Target, the ferredoxin subunit of a non-heme iron oxygenase from a Chloroflexota bacterium: MGFRAAEAAVAAADAAASGGGSGDDFEEVADSTVVPEGEVIGVDVAGQHVVVGRVDGQVYAIGGICTHQYAELEEGGLDGEIVMCPLHDSGFNIKTGAAVRLPASTPVPTYAVKEENGKIYVGRQPAAQS

Starting design, a minibinder of 91 residues: GPLSPEERRDLLRRYRRYTRQLRRLRREAEREWNRVSSNRDHIRVARRFYRRFRRMYRRIASRNDDRSIYLLARNWDRKYRRLLEYLRENQ

Structure prediction before any mutation:
């Protein structure tokens, strides 16, 4: 079992253990001030690497690992709505998770996100890919 | 009061710098992990990574009162402590 798979297994076990008592799907990940317009950051949510970015005043969250060669996407930055992979210029739409620039062709998951009281919250469960 | 534009930019720069340092450390651990296959060896790799993470986090925390960096570090601490527990339970 690889290191990332082990991280995922622990996250799944924690989600299963907390499901009986939790009414809260969201986790605070950052202050709003560290995600200005046109920027992305990397966060961790329920053991998952996630990137959060701001486009046209709204925050979005997608899986933070490039599906081509597993680079961490926050290092590539944001070009319009496209989160860029730093290795080979793969690109993912931050709103949908769709792979929109080759060589990556498999989408990343999306995450629910909300911004309240100057804080950013990200859902602990990835959403279905569109 | 609210942060100035310069203060916001400084917070983002520090957050990115520390995230890169932590993720570089994690990538090193991932490479070591993937070269071995036994649970005992994975526990050894995870312990070494966790000690190095904790040293780096203490340096970061002593220089910053930034809540976003604190939350990142707290989430990493929780995740990797849980990983060690998981590995020991499945030994």
């Amino acid at each position: 079992m690889g290191f990332r798979a082990a991280e995922a297994a622990v996250a799944a076990a924690d989600a299963a253990a907390s499901g009986g008592g939790s009414g809260d799907d969201f986790e605070e990940v950052a202050d709003s001030t560290v995600v200005p317009e046109g920027e992305v950051i990397g966060v961790d949510v329920a053991g998952q690497h996630v990137v959060v970015g701001r486009v046209d005043g709204q925050v979005y969250a997608i899986g933070g690992i490039c599906t081509h060669q597993y680079a961490e996407l926050e290092e590539g930055g944001l070009d319009g709505e496209i989160v860029m992979c730093p290795l080979h210029d793969s690109g993912f739409n931050i709103k949908t998770g769709a792979a929109v620039r080759l060589p990556a062709s498999t989408p990343v998951p999306t995450y629910a996100v909300k911004e309240e009281n100057g804080k950013i919250y990200v859902g602990r469960q990835p959403a279905a890919q569109s | 009061g609210p942060l100035s534009p310069e203060e916001r930019r400084d917070l983002l720069r520090r957050y990115r710098r520390y995230t890169r340092q932590l993720r570089r450390l994690r990538r090193e651990a991932e490479r070591e992990w993937n070269r071995v296959s036994s649970n005992r060896d994975h526990i050894r790799v995870a312990r070494r990574f966790y000690r190095r993470f904790r040293r780096m986090y203490r340096r970061i925390a002593s220089r910053n009162d930034d809540r976003s960096i604190y939350l990142l570090a707290r989430n990493w601490d929780r995740k990797y402590r849980r990983l060690l527990e998981y590995l020991r339970e499945n030994q």

The site spans the target's N-terminal helix, strands that include E28, V29 and I41, and an acidic patch formed by E72, E74 and E75. The binder meets it with helices 1 and 3. All structures and outcomes here come from computation, not from measurement. Each variant mutates the binder and is compared with the template, the best design up to that point.

## Variant 1

What follows from R to K at position 23 and N to D at position 34, both in helix 1?

Prediction: The modelled interface improves. R23 bridges to target D44 and E74 and hydrogen-bonds to H49, whereas K23 forms salt bridges with E72, E74 and E75. D34 loses the hydrogen bond to target F3's backbone. Lysine's fit in the acidic patch may explain the gain, though neither mutation is tested alone. This becomes the template.

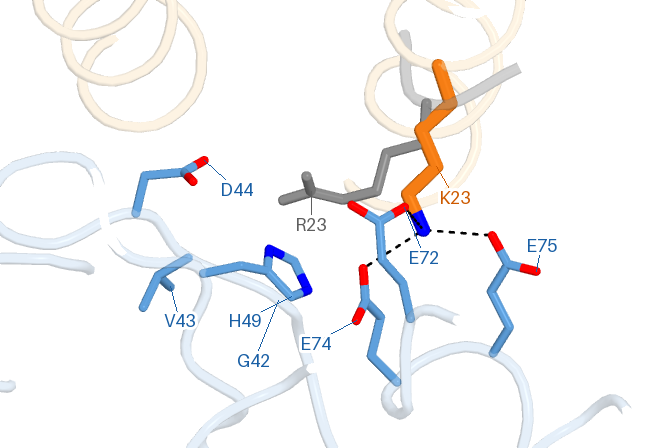
R to K at position 23 near target D44, H49, E72, E74 and E75, with the old side chain gray, the new one orange and the target's residues blue. Here and below, any dashes link polar atoms that lie close in one sampled model; the description keeps to bonds found in a majority of the models.

## Variant 2

How does the template respond to A to V at position 29 (helix 1) and R to L at position 82 (helix 3)?

Prediction: A large loss is predicted. Position 29 touches target F3 either way. L82 still reaches target D14 but gives up arginine's salt bridge to it and the contact with V10. The lost charge pair is a plausible cause, though valine also suits helices less well than alanine.

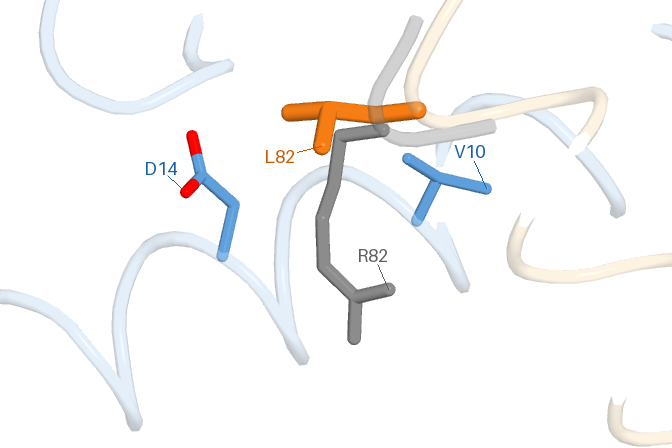
R to L at position 82, with target V10 and D14.

## Variant 3

What happens with L to A at position 12 and Y to K at position 15, both in helix 1?

Prediction: This is expected to be a much weaker binder, and it cannot be placed reliably on the target. In the template, L12 rests against target P36 and E39, while Y15 covers V34 and I41 and hydrogen-bonds to G42's backbone. Shrinking one and charging the other probably removes a hydrophobic anchor.

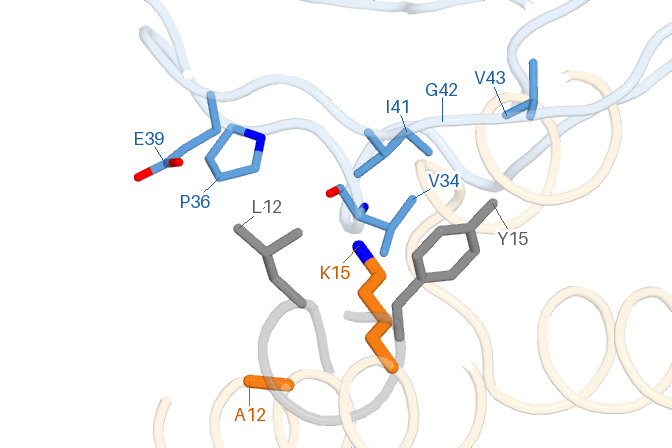
L to A at position 12 and Y to K at position 15, laid onto the earlier pose near target V34, P36, E39 and I41.

## Variant 4

What is the effect of A to Q at position 29 (helix 1) and R to E at position 88 (helix 3)?

Prediction: The modelled interface is about as good as before. Q29 touches target F3 as alanine does, so there seems to be room for a longer side chain. Position 88 has no lasting target contact with either charge. The template stays.

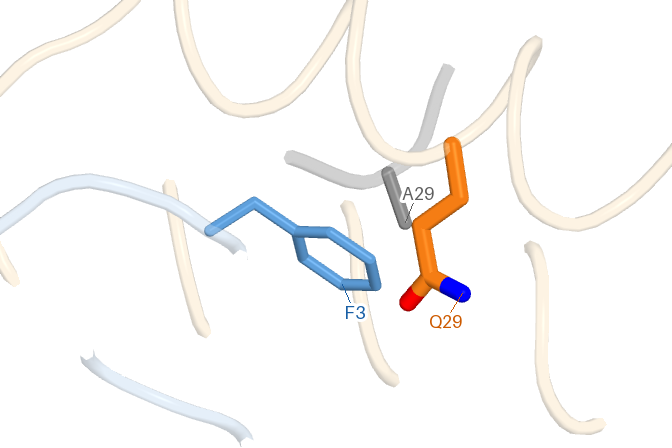
A to Q at position 29, with target F3.

## Variant 5

How do S to T at position 4 (a loop) and L to I at position 71 (helix 3) fare?

Prediction: The pair is computed to be favorable. Position 4 makes no persistent target contact, and I71 lies against target E28 and V29 just as leucine does. Isoleucine may fit this strand better, but the contacts do not explain the gain. Both mutations are carried forward.

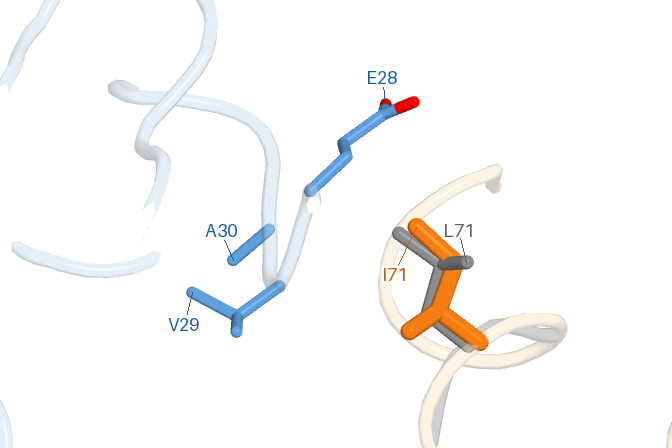
L to I at position 71, with target E28, V29 and A30.

## Variant 6

What comes of W to F at position 33 (helix 1) and D to E at position 65 (a loop)?

Prediction: A stronger binder is expected. F33 gives up tryptophan's hydrogen bond to target M1's backbone but stays against G2, F3 and A6, suggesting that a smaller aromatic ring is enough. Position 65 has no regular target contact. Further along helix 1, binder L11 gains target D31 and L12 gains V34, while Y15 and R16 lose hydrogen bonds to the target backbone. This is the new template.

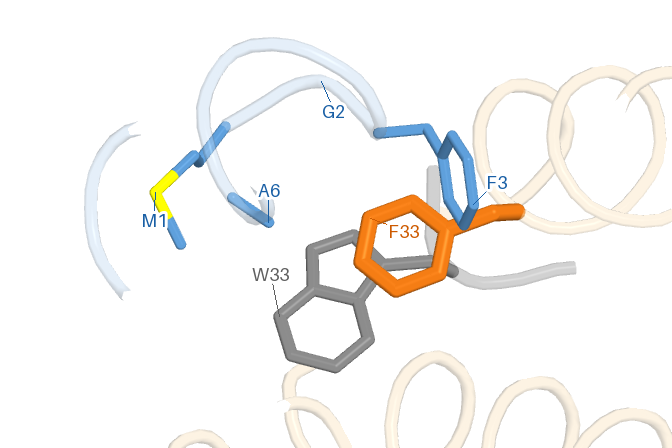
W to F at position 33, with target M1, G2, F3 and A6.

## Variant 7

What do R to M at position 78 and Y to R at position 80 do in helix 3?

Prediction: The modelled interface deteriorates. M78 loses the salt bridge to target D14. R80 trades tyrosine's hydrogen bond to target E7 for a salt bridge, but no longer rests against F3. The new charge pair apparently cannot make up for what is lost.

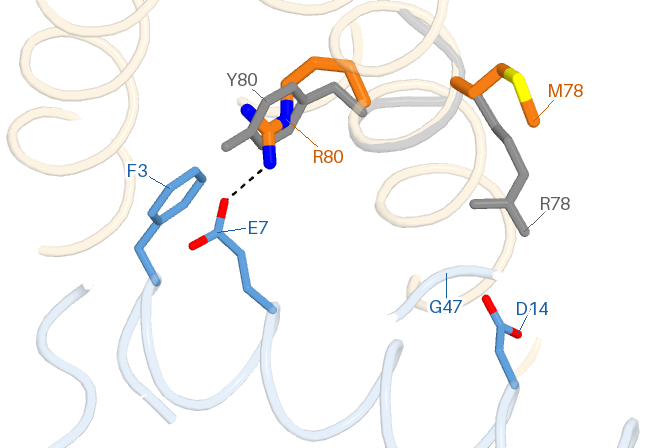
R to M at position 78 and Y to R at position 80, with target F3, E7 and D14.

## Variant 8

Where do P to S at position 5 and F to Y at position 33, both in helix 1, leave the design?

Prediction: The pair is computed to be neutral. Position 5 makes no lasting target contact. Y33 keeps target G2 and F3 but loses A6, so the added hydroxyl seems tolerated without being useful. The template is retained.

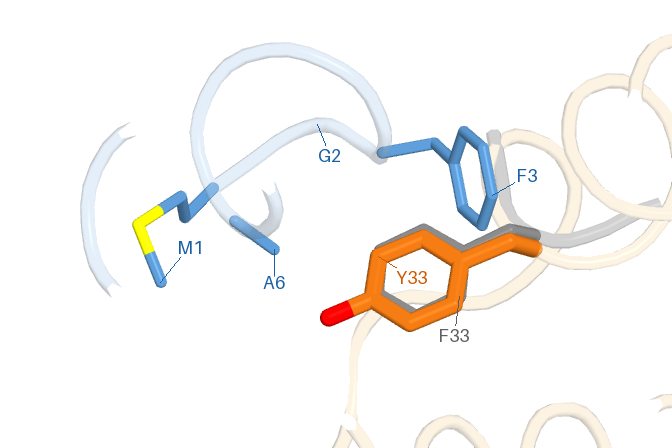
F to Y at position 33, with target G2, F3 and A6.

## Variant 9

What results from R to K at position 67 and Y to V at position 86, both in helix 3?

Prediction: The pair is computed to be strongly unfavorable. K67 preserves the salt bridge to target E28. Y86 spreads across target A9, V10 and A13, whereas V86 reaches only V10. Lost coverage of this nonpolar face is the more visible explanation, although a cost from lysine cannot be excluded.

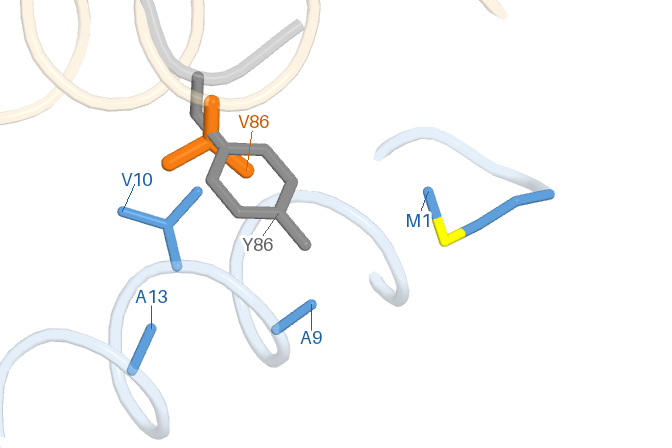
Y to V at position 86, with target A9, V10 and A13.

## Variant 10

How does helix 1 take K to I at position 23 and R to I at position 26?

Prediction: The modelled interface deteriorates sharply. I23 touches target E72 and E75, and I26 touches F3, but the salt bridges from position 23 to the acidic patch and from position 26 to E7 and E72 vanish. Nonpolar side chains probably cover these carboxylates without compensating their charge.

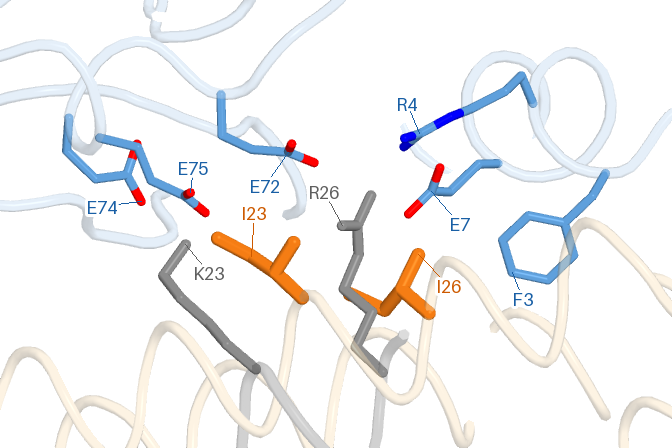
K to I at position 23 and R to I at position 26, with target F3, E7, E72, E74 and E75.

## Variant 11

What happens with R to K at both position 26 (helix 1) and position 78 (helix 3)?

Prediction: A weaker binder is expected. K26 keeps target F3, E7 and E72 as partners and escapes arginine's closeness to the like-charged R4. K78, however, loses the salt bridge to target D14, perhaps because lysine is shorter. Positive charge alone seems insufficient.

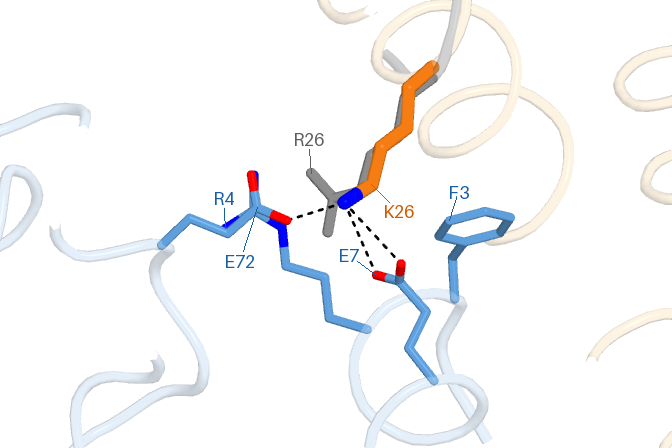
R to K at position 26, with target F3, R4, E7 and E72.

## Variant 12

What follows from F to R at position 33 (helix 1) and L to D at position 83 (helix 3)?

Prediction: The predicted loss is large. F33 and L83 both lie against target F3 and A6, and neither charged replacement holds a target contact. The binder shifts, and its K23 parts from target E72 and E74. This nonpolar spot probably helps set the whole pose.

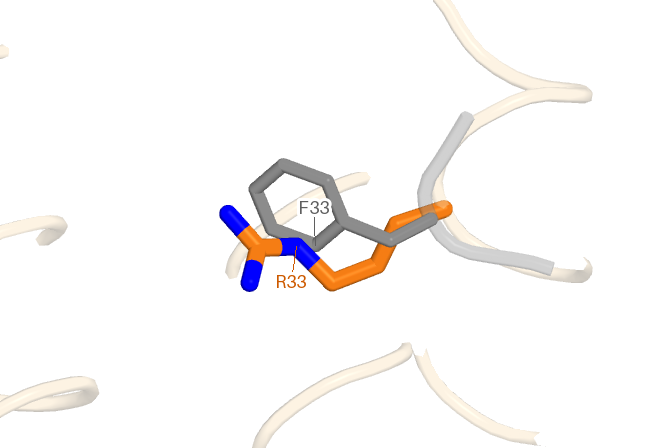
F to R at position 33, with the old binder laid onto the new pose and no target residue close enough to draw.

## Variant 13

How do R to T at position 8 (helix 1) and H to F at position 42 (helix 2) compare with the template?

Prediction: They are computed to be unfavorable. T8 touches target P36 instead of T33, and position 42 only grazes target M1 in either form. Binder L11 loses target D31, L12 loses V34 and R26 loses E7, while other helix 1 contacts return. No clear cause emerges.

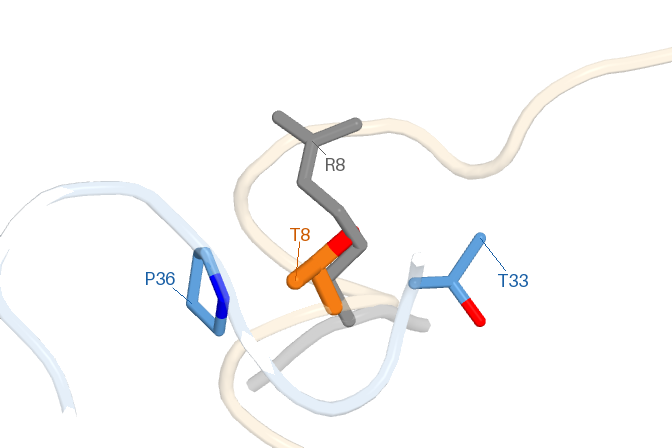
R to T at position 8, with target T33 and P36 and the old binder laid onto the new pose.

## Variant 14

What is the effect of K to R at position 23 (helix 1) and N to D at position 75 (helix 3)?

Prediction: A loss is predicted. R23 bridges to target E72 and E74 but misses E75. D75 loses asparagine's hydrogen bond to target D44's backbone and puts negative charge near E27 and D44. Repulsion and the reduced pairing could both contribute.

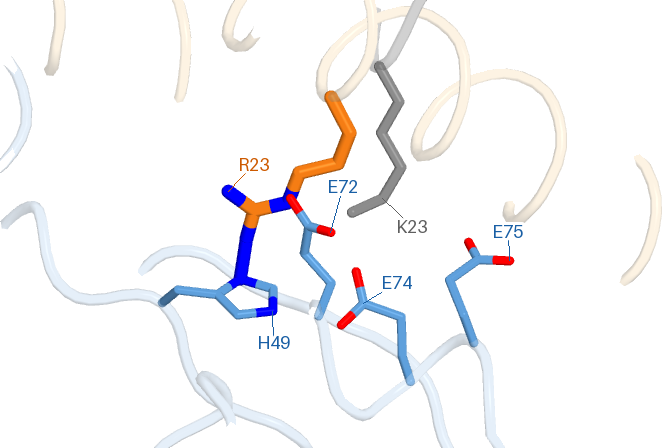
K to R at position 23, with target E72, E74 and E75.

## Variant 15

What comes of L to H at position 12 (helix 1) and K to I at position 79 (helix 3)?

Prediction: A far weaker binder is expected. H12 stays against target P36 and touches E39, but swaps nonpolar contact with V34 for a backbone hydrogen bond. I79 loses the salt bridges to target E7 and E72 and sits against D44. A polar ring on a hydrophobic patch and a hydrocarbon among acids are both plausible mismatches.

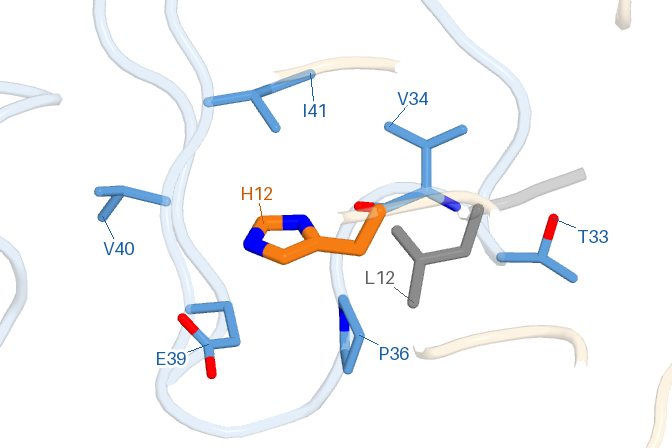
L to H at position 12, with target V34, P36 and E39.

## Variant 16

How does helix 3 respond to R to Q at position 67 and R to K at position 82?

Prediction: The modelled interface deteriorates greatly. Neutral Q67 loses the salt bridge to target E28 and only brushes it, while K82 still pairs with D14. Binder S68 also loses its hydrogen bond to target D31's backbone. The contacts point toward position 67, without clearing the lysine.

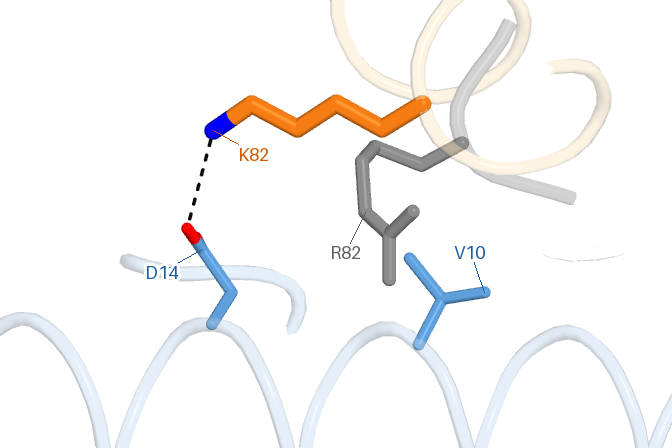
R to K at position 82, with target V10 and D14.

## Variant 17

What do R to H at position 67 and I to Q at position 71 do in helix 3?

Prediction: They are computed to be highly unfavorable. H67, shorter and mostly uncharged, hardly reaches target E28. Q71 hydrogen-bonds to E28's backbone and still touches V29, but that bond seems a poor exchange for a salt bridge and a nonpolar side chain.

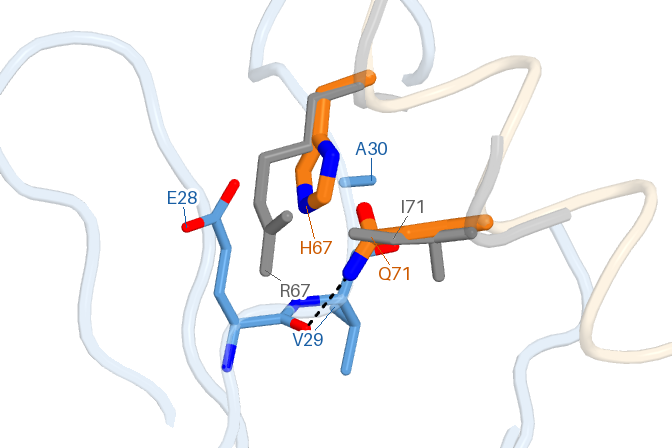
R to H at position 67 and I to Q at position 71, with target E28 and V29.

## Variant 18

What results from E to K at position 30 and D to R at position 34, both in helix 1?

Prediction: A large predicted loss follows. K30 turns a salt bridge with target R4 into a meeting of like charges. R34 loses the hydrogen bond that D34 makes to target F3's backbone in the current template. The start of a helix carries a partial positive charge, which, along with R4, probably disfavors basic residues here.

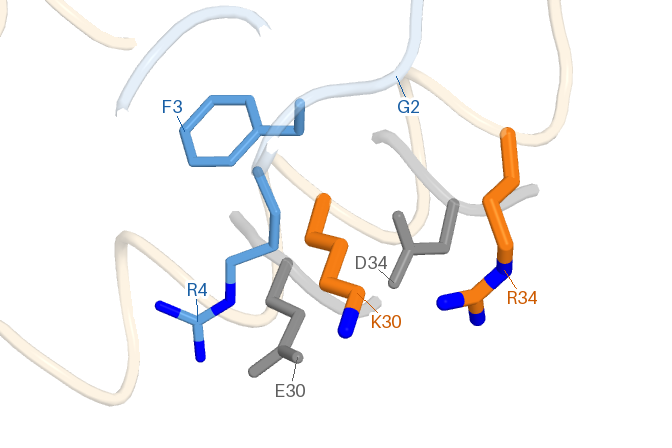
E to K at position 30 and D to R at position 34, with target G2, F3 and R4.

## Variant 19

Where do F to Y at position 33 and D to N at position 34, both in helix 1, leave the design?

Prediction: The modelled interface is essentially no better or worse. Y33 again keeps target G2 and F3 without A6, and N34 hydrogen-bonds to F3's backbone as aspartate does. Charge at position 34 seems dispensable, which hints that K23 matters more in variant 1. The template stays.

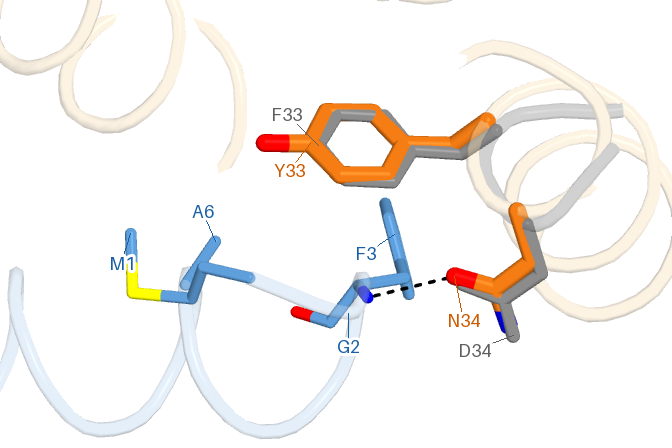
F to Y at position 33 and D to N at position 34, with target G2, F3 and A6.

## The final design

The best design is variant 6, which carries T4, K23, F33, D34, E65 and I71. It is expected to be a much stronger binder than the start, and its interface is modelled with confidence.

Final sequence: GPLTPEERRDLLRRYRRYTRQLKRLRREAEREFDRVSSNRDHIRVARRFYRRFRRMYRRIASRNEDRSIYILARNWDRKYRRLLEYLRENQ

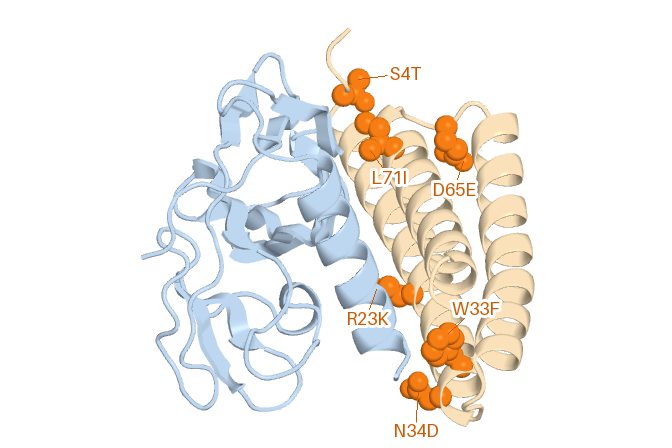
The final complex, with the target pale blue, the binder pale orange and the side chains that differ from the start as orange spheres.

## What this target wants

Because the mutations come in pairs, preferences at single positions are inferences. On the target's N-terminal helix, the predictions favor aromatic and nonpolar cover: binder F33 (or tyrosine), Y80 and L83 around target F3, and Y86 across A9, V10 and A13. Elsewhere they favor binder L12 and Y15 over target V34, P36 and I41, and I71 against V29.

The target's acids call for positive partners: binder K23 at E72, E74 and E75, R26 and K79 at E7 and E72, R67 at E28, and R78 and R82 at D14. Near target R4 the preference reverses, favoring binder E30, with aspartate or asparagine at position 34 to bond to the target backbone.

The predictions disfavor shrinking or charging the hydrophobic anchors, neutralizing the salt bridges, adding an acid at position 75 and placing bases at positions 30 and 34. Even swapping arginine for lysine calls for care, since such variants lose ground at positions 26, 67, 78 and 82.